A glutamine near the end of a helix stood out in the binding site on this DUF86 domain-containing protein, because three side chains of the starting antibody Fv converged on it. Every structure and effect described here was computed rather than measured.

Target: MADAAVIGTKLEQIEQYHSELRAKQDLGREPFLEDITQQRAVERMFENAIQASVDLAKHIASTDFGYEENTSKGAVKVLRDNGVIREETASTLIDAVGFRNILAHEYGTVRPKQVYEYLQTDLGVYDDFSRQVATWWHEQAN

Starting Fv: VH: QVQLVQSGAEVKKPGASVKVSCKAFGYTSLNYLMHWVRQAPGQGLEWVGWISIGYGNTNYAQKFQGRVTMTRDTSISTAYMELSRLRSDDTAVYYCARPLDRESDEWIWGQGTMVTVSS VL: DIQMTQSPSSVSASVGDRVTIACRASESIIDALNWYQQRPGKAPQLLIYAASNLDSGVPSRFSGSGSGTDFTLTINSLQPEDFATYYCQQDISYPLTFGGGTKLEIK

The two are predicted to dock like this:
């Protein structure tokens, strides 16, 4: 089933990326909206946090629940449906995957106001996801 | 859809406090900014601040810093704004408002709560 | 704080008229300017965002223009439901600030 070393490594990565985002949360709105360097930094930090969370979800969905389509949103839904994460955590992460697709320029231009809003509203999900996965993994190991 | 329903009108004396509630109905993400905006009778609109419903952090207009406290109770989908040391010029309709979604600039507004401060 | 100045404070007009409302910011807000309509006893409703974009469901007789510090709302061929108070609002800096409003009255 899921490899303990992979889970541990991904949980550490998510914690680090969450910490980086929290450090940026105190930026003022106007300075953020006028500073392209800060915008790019926060965008990259979100991409990293979302990708690490999705990679962990994909690993567990594939190894423990036989998920084969390997889509980001699908993997998160598999974890929800199998009780690894709560509904609220899954819903926020699925929204975050959509946001990452915008950051990767799949759907057009990134809106700095939207990035700032995510920075003020959505950081808790990375901690919630990590704790829920860690709790689930501990229960499996016993 | 999402609907915001605020508590009823309040009459207060100068020096008192008032706490206005704003309850959200309908399924939405719990992660949004709830803004508070007031309007004195016959006057324009004034932004008071916001609270992040998901995270609980706040941002207040400097004019209200030290007199306003915003809180929320996510278990009953309710945001609160408390204004202390009331003065007669705090008489206004107080609105709560939140973004409709992440893709538009539109807000959904509560119906407003009249707060009257008089001797 | 960014101060928003609207003019005129009121205007009387007839159904079918064209009305123009001005809004000036005390410093550049680029295009971060919203226009709201408020009917008596009701909460404000968004008409235009980012200076010139009509919100969903807003009639095409409304239009917005401008950038930097000077902005304009235009209403072509006024309808009875357009008699309301209009506010501009900057969306770049906290505190968010509104213009003083323009009351549009039936002549």
């Amino acid at each position: 089933m899921a490899d303990a070393a992979v889970i541990g490594t991904k949980l550490e990565q998510i914690e680090q990326y969450h910490s980086e985002l929290r450090a940026k949360q105190d930026l003022g709105r106007e300075p953020f909206l006028e500073d392209i360097t800060q915008q790019r930094a926060v965008e990259r930090m979100f991409e990293n946090a979302i990708q690490a969370s999705v990679d962990l979800a994909k690993h567990i969905a594939s190894t423990d629940f036989g998920y084969e389509e390997n889509t980001s949103k699908g993997a998160v839904k598999v974890l929800r449906d199998n009780g690894v994460i709560r509904e609220e955590t899954a819903s926020t992460l699925i929204d975050a995957v959509g946001f990452r697709n915008i950051l990767a320029h799949e759907y057009g231009t990134v809106r700095p106001k939207q990035v700032y809003e995510y920075l003020q509203t959505d950081l808790g999900v990375y901690d919630d996801f990590s704790r829920q996965v860690a709790t689930w993994w501990h229960e499996q190991a016993n | 859809q999402v609907q915001l329903v605020q508590s009823g009108a309040e009459v207060k004396k100068p020096g008192a406090s008032v706490k206005v509630s704003c309850k959200a109905f309908g399924y939405t993400s719990l992660n949004y900014l709830m803004h508070w905006v007031r309007q004195a009778p016959g006057q324009g609109l004034e932004w008071v601040g916001w609270i992040s419903i998901g995270y609980g952090n706040t941002n207040y207009a400097q004019k209200f810093q030290g007199r306003v406290t915003m809180t929320r109770d996510t278990s009953i989908s309710t945001a609160y704004m408390e204004l202390s040391r009331l003065r007669s010029d705090d008489t206004a309709v107080y609105y709560c408002a939140r973004p409709l979604d992440r893709e538009s600039d539109e807000w959904i507004w509560g119906q407003g709560t009249m707060v009257t401060v008089s001797s | 704080d960014i101060q928003m100045t609207q003019s005129p404070s009121s205007v009387s007009a007839s159904v079918g008229d064209r009305v123009t409302i001005a809004c000036r910011a005390s410093e550049s807000i680029i295009d971060a300017l919203n226009w709201y309509q408020q009917r008596p006893g009701k909460a404000p409703q968004l008409l235009i965002y980012a200076a010139s974009n009509l919100d969903s469901g807003v009639p095409s007789r409304f239009s917005g223009s401008g950038s930097g510090t000077d902005f304009t709302l235009t209403i072509n061929s006024l309808q009875p439901e357009d008699f309301a108070t209009y506010y501009c609002q900057q969306d770049i800096s906290y505190p968010l600030t509104f213009g003083g409003g323009t009351k549009l009255e039936i002549k």

Numbering is sequential along each chain. Antibody residues are marked heavy or light, and unmarked residues, such as that glutamine, Gln120, are the target's. Each mutant was made from the template, the best design up to that point.

## Light Ile92→Leu/Tyr94→Asp

In CDR-L3, light Ile92 grazed Arg29, Glu30, Leu33 and Glu34, while light Tyr94 lay against Arg29. The double mutant was predicted to bind far less avidly than the template. Light Leu92 packed against Glu30 and Leu33, and light Asp94 formed a salt bridge with Arg29, but the bridges from light Asp91 to Arg29 and heavy Arg102 to Asp122 disappeared. The new ion pair may have come at the expense of existing ones.

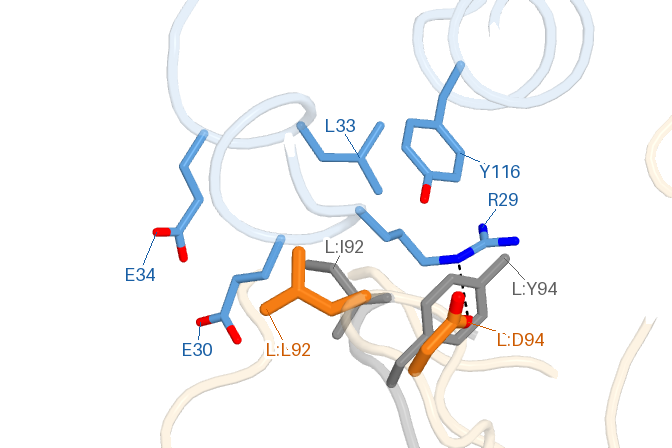
Light Ile92→Leu/Tyr94→Asp, with old side chains gray, new ones orange, and target residues including Arg29 and Glu30 blue. Here and below, any dashes link polar atoms that lie close in one sampled model; the description keeps to bonds found in a majority of the models.

## Heavy Tyr32→Pro/Asn57→Asp

Heavy Tyr32 in CDR-H1 brushed Thr121, and heavy Asn57 in CDR-H2 hydrogen-bonded to Gln120. Following these mutations, modelled binding was much weaker. No reliable pose emerged, so distortion of the loop by proline remained a conjecture.

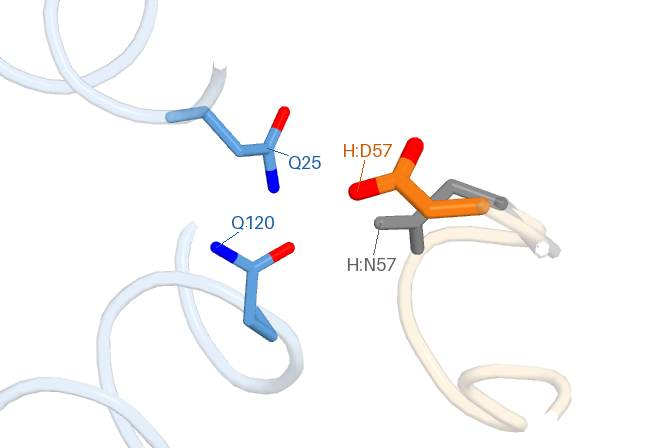
Heavy Asn57→Asp near Gln25 and Gln120, with the mutant laid onto the template's pose.

## Heavy Pro99→Phe/light Ile92→Leu

Heavy Pro99 in CDR-H3 only just reached Glu117, and light Ile92 was similarly loose against its helix. The Fv bearing both mutations was expected to stick far worse than the template. It could not be placed with confidence; exchanging proline for a bulky ring perhaps reshaped CDR-H3.

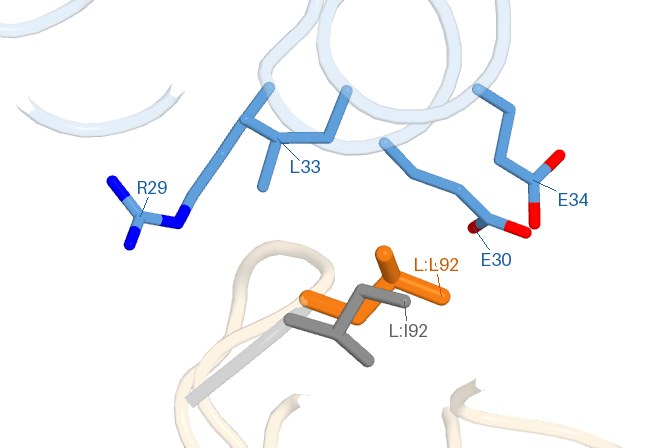
Light Ile92→Leu beside Arg29, Glu30, Leu33 and Glu34.

## Light Ile92→Tyr/Tyr94→Asp

These mutations put a ring at the loosely engaged light position 92 and removed the one resting on Arg29. The variant was computed to bind far less avidly. Its pose was uncertain, and the two effects could not be separated.

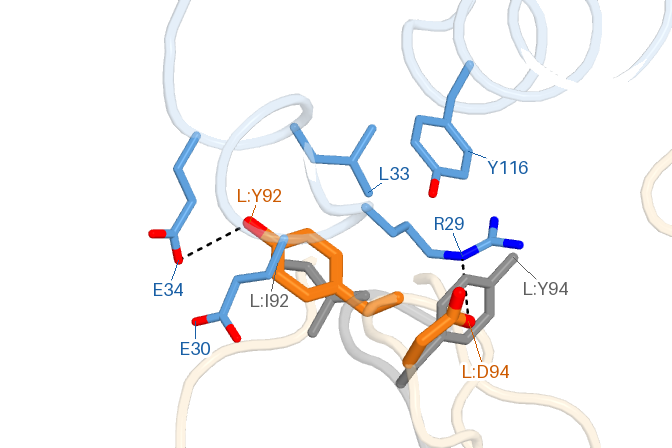
Light Ile92→Tyr/Tyr94→Asp with Arg29, Glu30, Leu33, Glu34 and Tyr116.

## Heavy Tyr55→Ile

Heavy Tyr55 in CDR-H2 hydrogen-bonded to Arg22 and leaned on Gln25. With isoleucine there, predicted binding went up, and the mutant became the template. The new side chain packed against Thr121 and Leu123, although heavy Arg102 lost its hydrogen bond to Thr121. A more compact residue apparently fitted better beside the helix end.

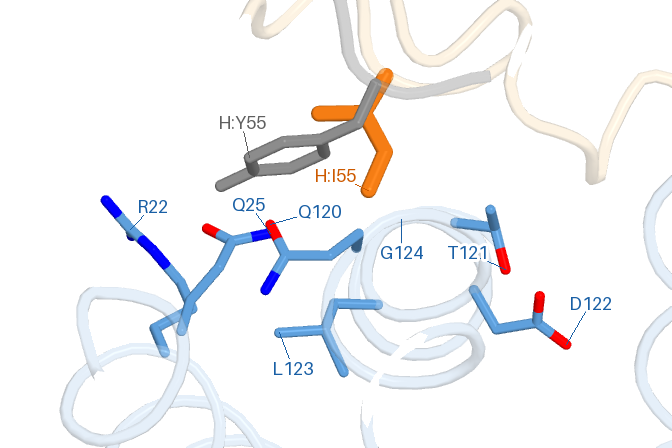
Heavy Tyr55→Ile among Arg22, Gln25, Thr121 and Leu123.

## Heavy Ile55→Tyr/Asn57→Ser

Heavy Ile55 rested on Thr121 and Leu123, and heavy Asn57 still held Gln120. When both were replaced, computed binding fell steeply. The restored tyrosine lay against Leu123 and Gly124, while the serine scarcely reached Gln120. Undoing the previous gain probably contributed, as may the lost hydrogen bond.

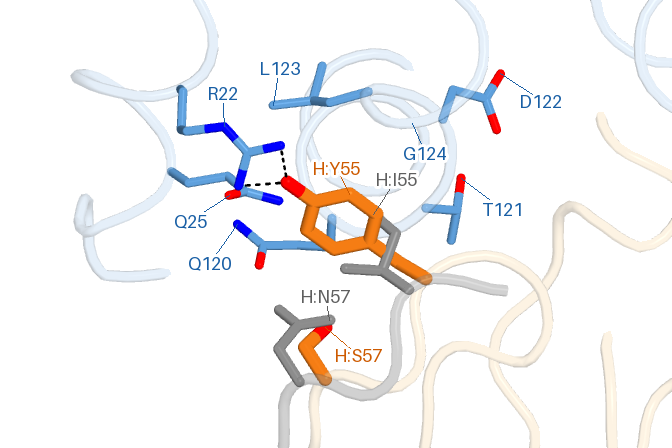
Heavy Ile55→Tyr/Asn57→Ser with Gln120, Thr121, Leu123 and Gly124.

## Heavy Tyr32→Phe/Arg102→Tyr

Heavy Tyr32 skimmed Thr121, whereas heavy Arg102 in CDR-H3 paired with Asp122, lay on Tyr118 and made a backbone hydrogen bond to Gln114. The mutant was predicted to bind about as well as the template, which was retained. The pose shifted, with heavy Tyr102 against the target's Phe99, Tyr118 and Thr121. Aromatic packing plausibly offset the lost salt bridge, though several hydrogen bonds also changed.

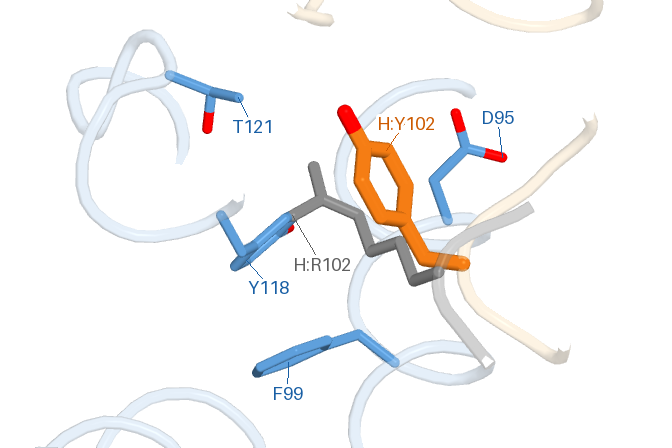
Heavy Arg102→Tyr near Asp95, Phe99, Tyr118 and Thr121, with the template laid onto the new pose.

## Heavy Leu30→Asn/Asn31→Lys

In CDR-H1, heavy Leu30 contacted Glu88, and heavy Asn31 hydrogen-bonded to Thr92 while touching Asp122. After these mutations, the Fv was modelled as binding much more weakly. Heavy Lys31 formed a salt bridge with Glu88 but merely packed against Thr92, and heavy Asn30 hardly met Glu88. The added ion pair seemed a poor substitute for the short amide's fit.

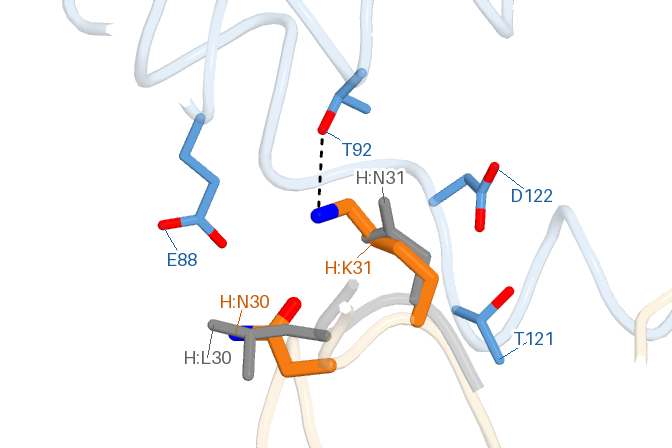
Heavy Leu30→Asn/Asn31→Lys with Glu88, Thr92, Thr121 and Asp122.

## Light Tyr94→Trp

This mutation enlarged the ring lying against Arg29. The Fv carrying it was expected to stick far worse than the template. Tryptophan kept that contact and added Tyr116, but the hydrogen bonds from heavy Asn57 to Gln120 and light Ser93 to Glu30 were lost. Its bulk may have nudged both chains out of register.

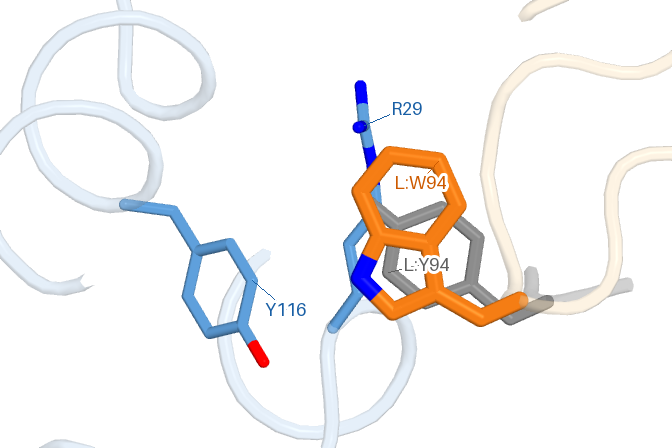
Light Tyr94→Trp beside Arg29 and Tyr116.

## Heavy Ile55→Glu/light Ile30→Ser

Heavy Ile55 packed against Thr121 and Leu123, while light Ile30 in CDR-L1 grazed Glu34. The variant was predicted to bind more avidly, and both mutations entered the template. Heavy Glu55 preserved the packing, formed a salt bridge with Arg22 and hydrogen-bonded to the backbone of Leu123 and Gly124. Light Ser30 made no steady contact, and heavy Asn57 lost its bond to Gln120. A carboxylate suits the exposed amide groups at a helix start, a plausible explanation that this pair alone could not establish.

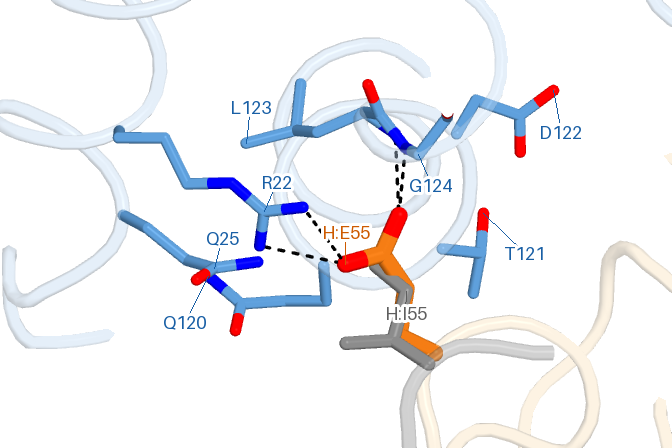
Heavy Ile55→Glu with Arg22, Thr121, Leu123 and Gly124.

## Heavy Glu55→Thr/light Ile92→Tyr

Heavy Glu55 linked Arg22 to that helix start, and light Ile92 now touched Glu30 and Glu34, sharing a backbone hydrogen bond with the former. On replacing both, modelled binding dropped sharply. There was no dependable pose to distinguish loss of the carboxylate from crowding by tyrosine.

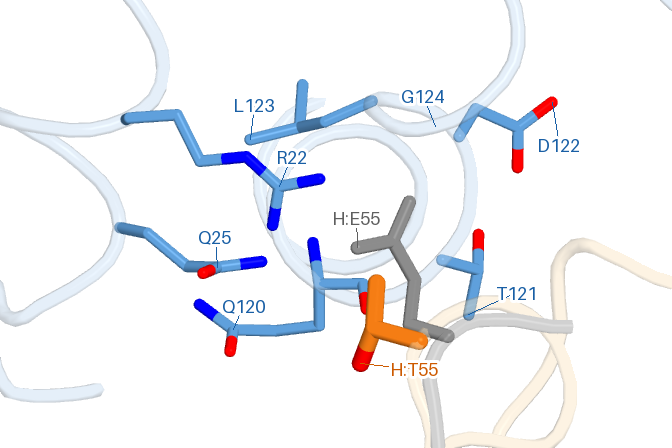
Heavy Glu55→Thr near Arg22, Leu123 and Gly124, with the mutant laid onto the template's pose.

## Heavy Leu30→Asn/light Tyr94→Glu

Heavy Leu30 by now only brushed Glu88, and light Tyr94 remained against Arg29. With these mutations applied, predicted binding rose, and both were carried forward. Heavy Asn30 hydrogen-bonded to Glu88, while light Glu94 kept the Arg29 packing and hydrogen-bonded to Tyr116. Heavy Asn57 regained Gln120, although light Asp91 lost its salt bridge to Arg29. Either mutation could have supplied the gain; glutamate's extra methylene perhaps allowed a bond to Tyr116 that aspartate had not made.

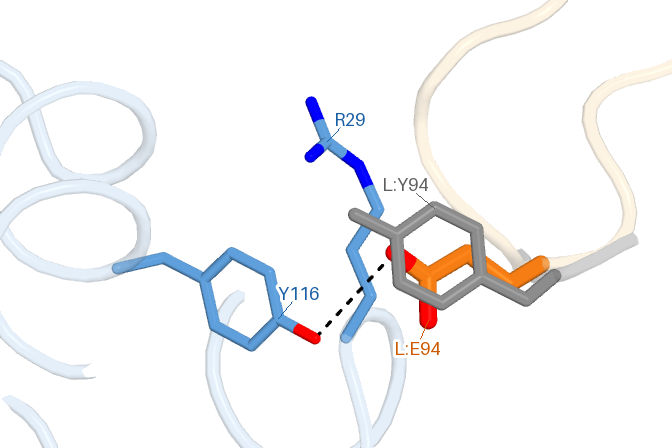
Light Tyr94→Glu beside Arg29 and Tyr116.

## Heavy Trp50→Tyr

Heavy Trp50 in CDR-H2 lay against Gln120. The tyrosine mutant was expected to bind far less avidly than the template. No trustworthy pose resulted, but the broad indole may have offered the glutamine a platform that a single ring could not.

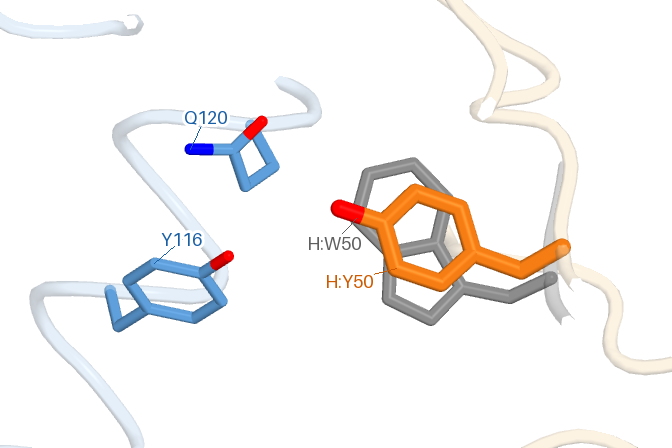
Heavy Trp50→Tyr near Tyr116 and Gln120.

## Heavy Glu55→Ser

This mutation removed the carboxylate engaging Arg22 and the backbone of Leu123 and Gly124. Afterward, computed binding was much weaker. Although the pose was unresolved, this single change isolated the glutamate's importance, presumably a matter of both reach and charge.

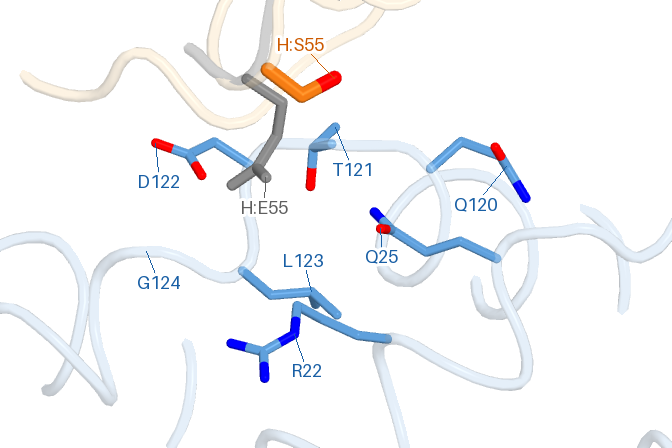
Heavy Glu55→Ser with Arg22, Thr121, Leu123 and Gly124.

## Heavy Tyr32→Ile

Heavy Tyr32 made only glancing contact with Thr121. The Fv bearing isoleucine was predicted to stick far worse. The new residue grazed Glu117 and Thr121, but links from heavy Asn31 to Thr92, heavy Arg102 to Asp95 and heavy Glu103 to Arg111 vanished. Since phenylalanine had been tolerated in a double mutant, an aromatic ring here probably braced the neighbouring loops.

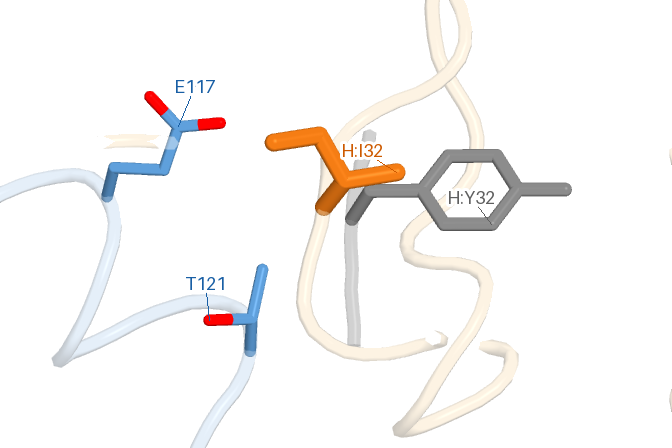
Heavy Tyr32→Ile near Glu117 and Thr121.

## Heavy Asp105→Leu

Heavy Asp105 in CDR-H3 formed a salt bridge with Arg111. The leucine variant was modelled as binding less avidly than the template. It packed against Lys113 instead, which seemingly did not repay the loss of an acid facing this basic patch.

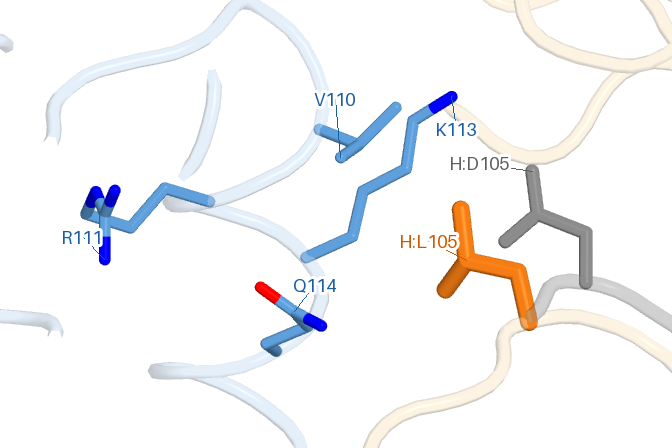
Heavy Asp105→Leu with Val110, Arg111, Lys113 and Gln114.

## Light Ile92→Leu

Light Ile92 touched Leu33 and Glu34 and shared a backbone hydrogen bond with Glu30. With leucine, predicted binding showed no clear change, and the template stayed. These contacts survived, joined by packing on Glu30. The isomers appeared interchangeable, suggesting that the earlier losses involving this mutation arose from its partners, albeit in a different template.

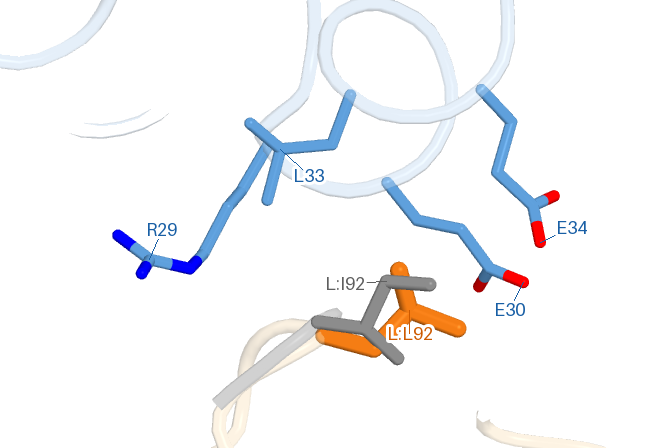
Light Ile92→Leu beside Arg29, Glu30, Leu33 and Glu34.

## The resulting Fv and the target's preferences

The best design carried heavy Leu30→Asn/Tyr55→Glu and light Ile30→Ser/Tyr94→Glu. It was predicted to bind far better than the starting Fv, with a confidently modelled interface.

Final Fv: VH: QVQLVQSGAEVKKPGASVKVSCKAFGYTSNNYLMHWVRQAPGQGLEWVGWISIGEGNTNYAQKFQGRVTMTRDTSISTAYMELSRLRSDDTAVYYCARPLDRESDEWIWGQGTMVTVSS VL: DIQMTQSPSSVSASVGDRVTIACRASESISDALNWYQQRPGKAPQLLIYAASNLDSGVPSRFSGSGSGTDFTLTINSLQPEDFATYYCQQDISEPLTFGGGTKLEIK

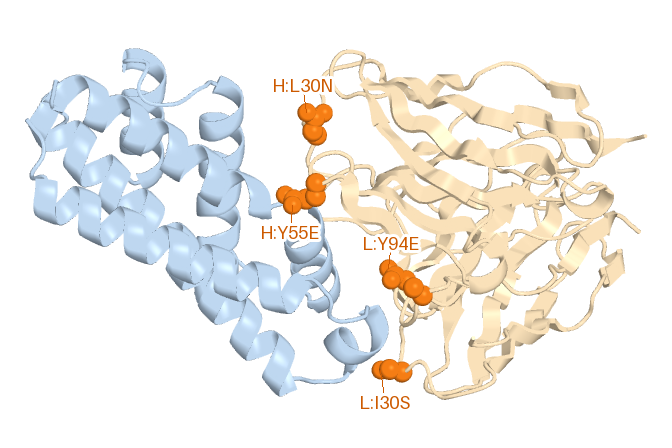
The whole final complex, with the target pale blue, the Fv pale orange and side chains that differ from the start as orange spheres.

The predictions favored a heavy chain gathered around the stretch from Gln120 to Gly124. Glutamate at heavy 55 met both Arg22 and the helix backbone, while heavy Trp50, Ser52 and Asn57 surrounded Gln120. An aromatic ring at heavy 32 and an acid at heavy 105 were also preferred. Evidence from paired mutations supported short amides at heavy 30 and 31, facing Glu88 and Thr92, and glutamate at light 94, between Arg29 and Tyr116. Light 92 accepted either isoleucine or leucine, and heavy 102 tolerated tyrosine for arginine in a shifted pose.

The predictions disfavored a smaller ring at heavy 50, short hydroxyl side chains at heavy 55, loss of the ring at heavy 32, leucine at heavy 105 and tryptophan at light 94. Mutants containing light Asp94 or heavy Lys31 also fared poorly, even where they made new salt bridges, suggesting that a complementary charge helped only when its side chain fitted the surrounding contacts.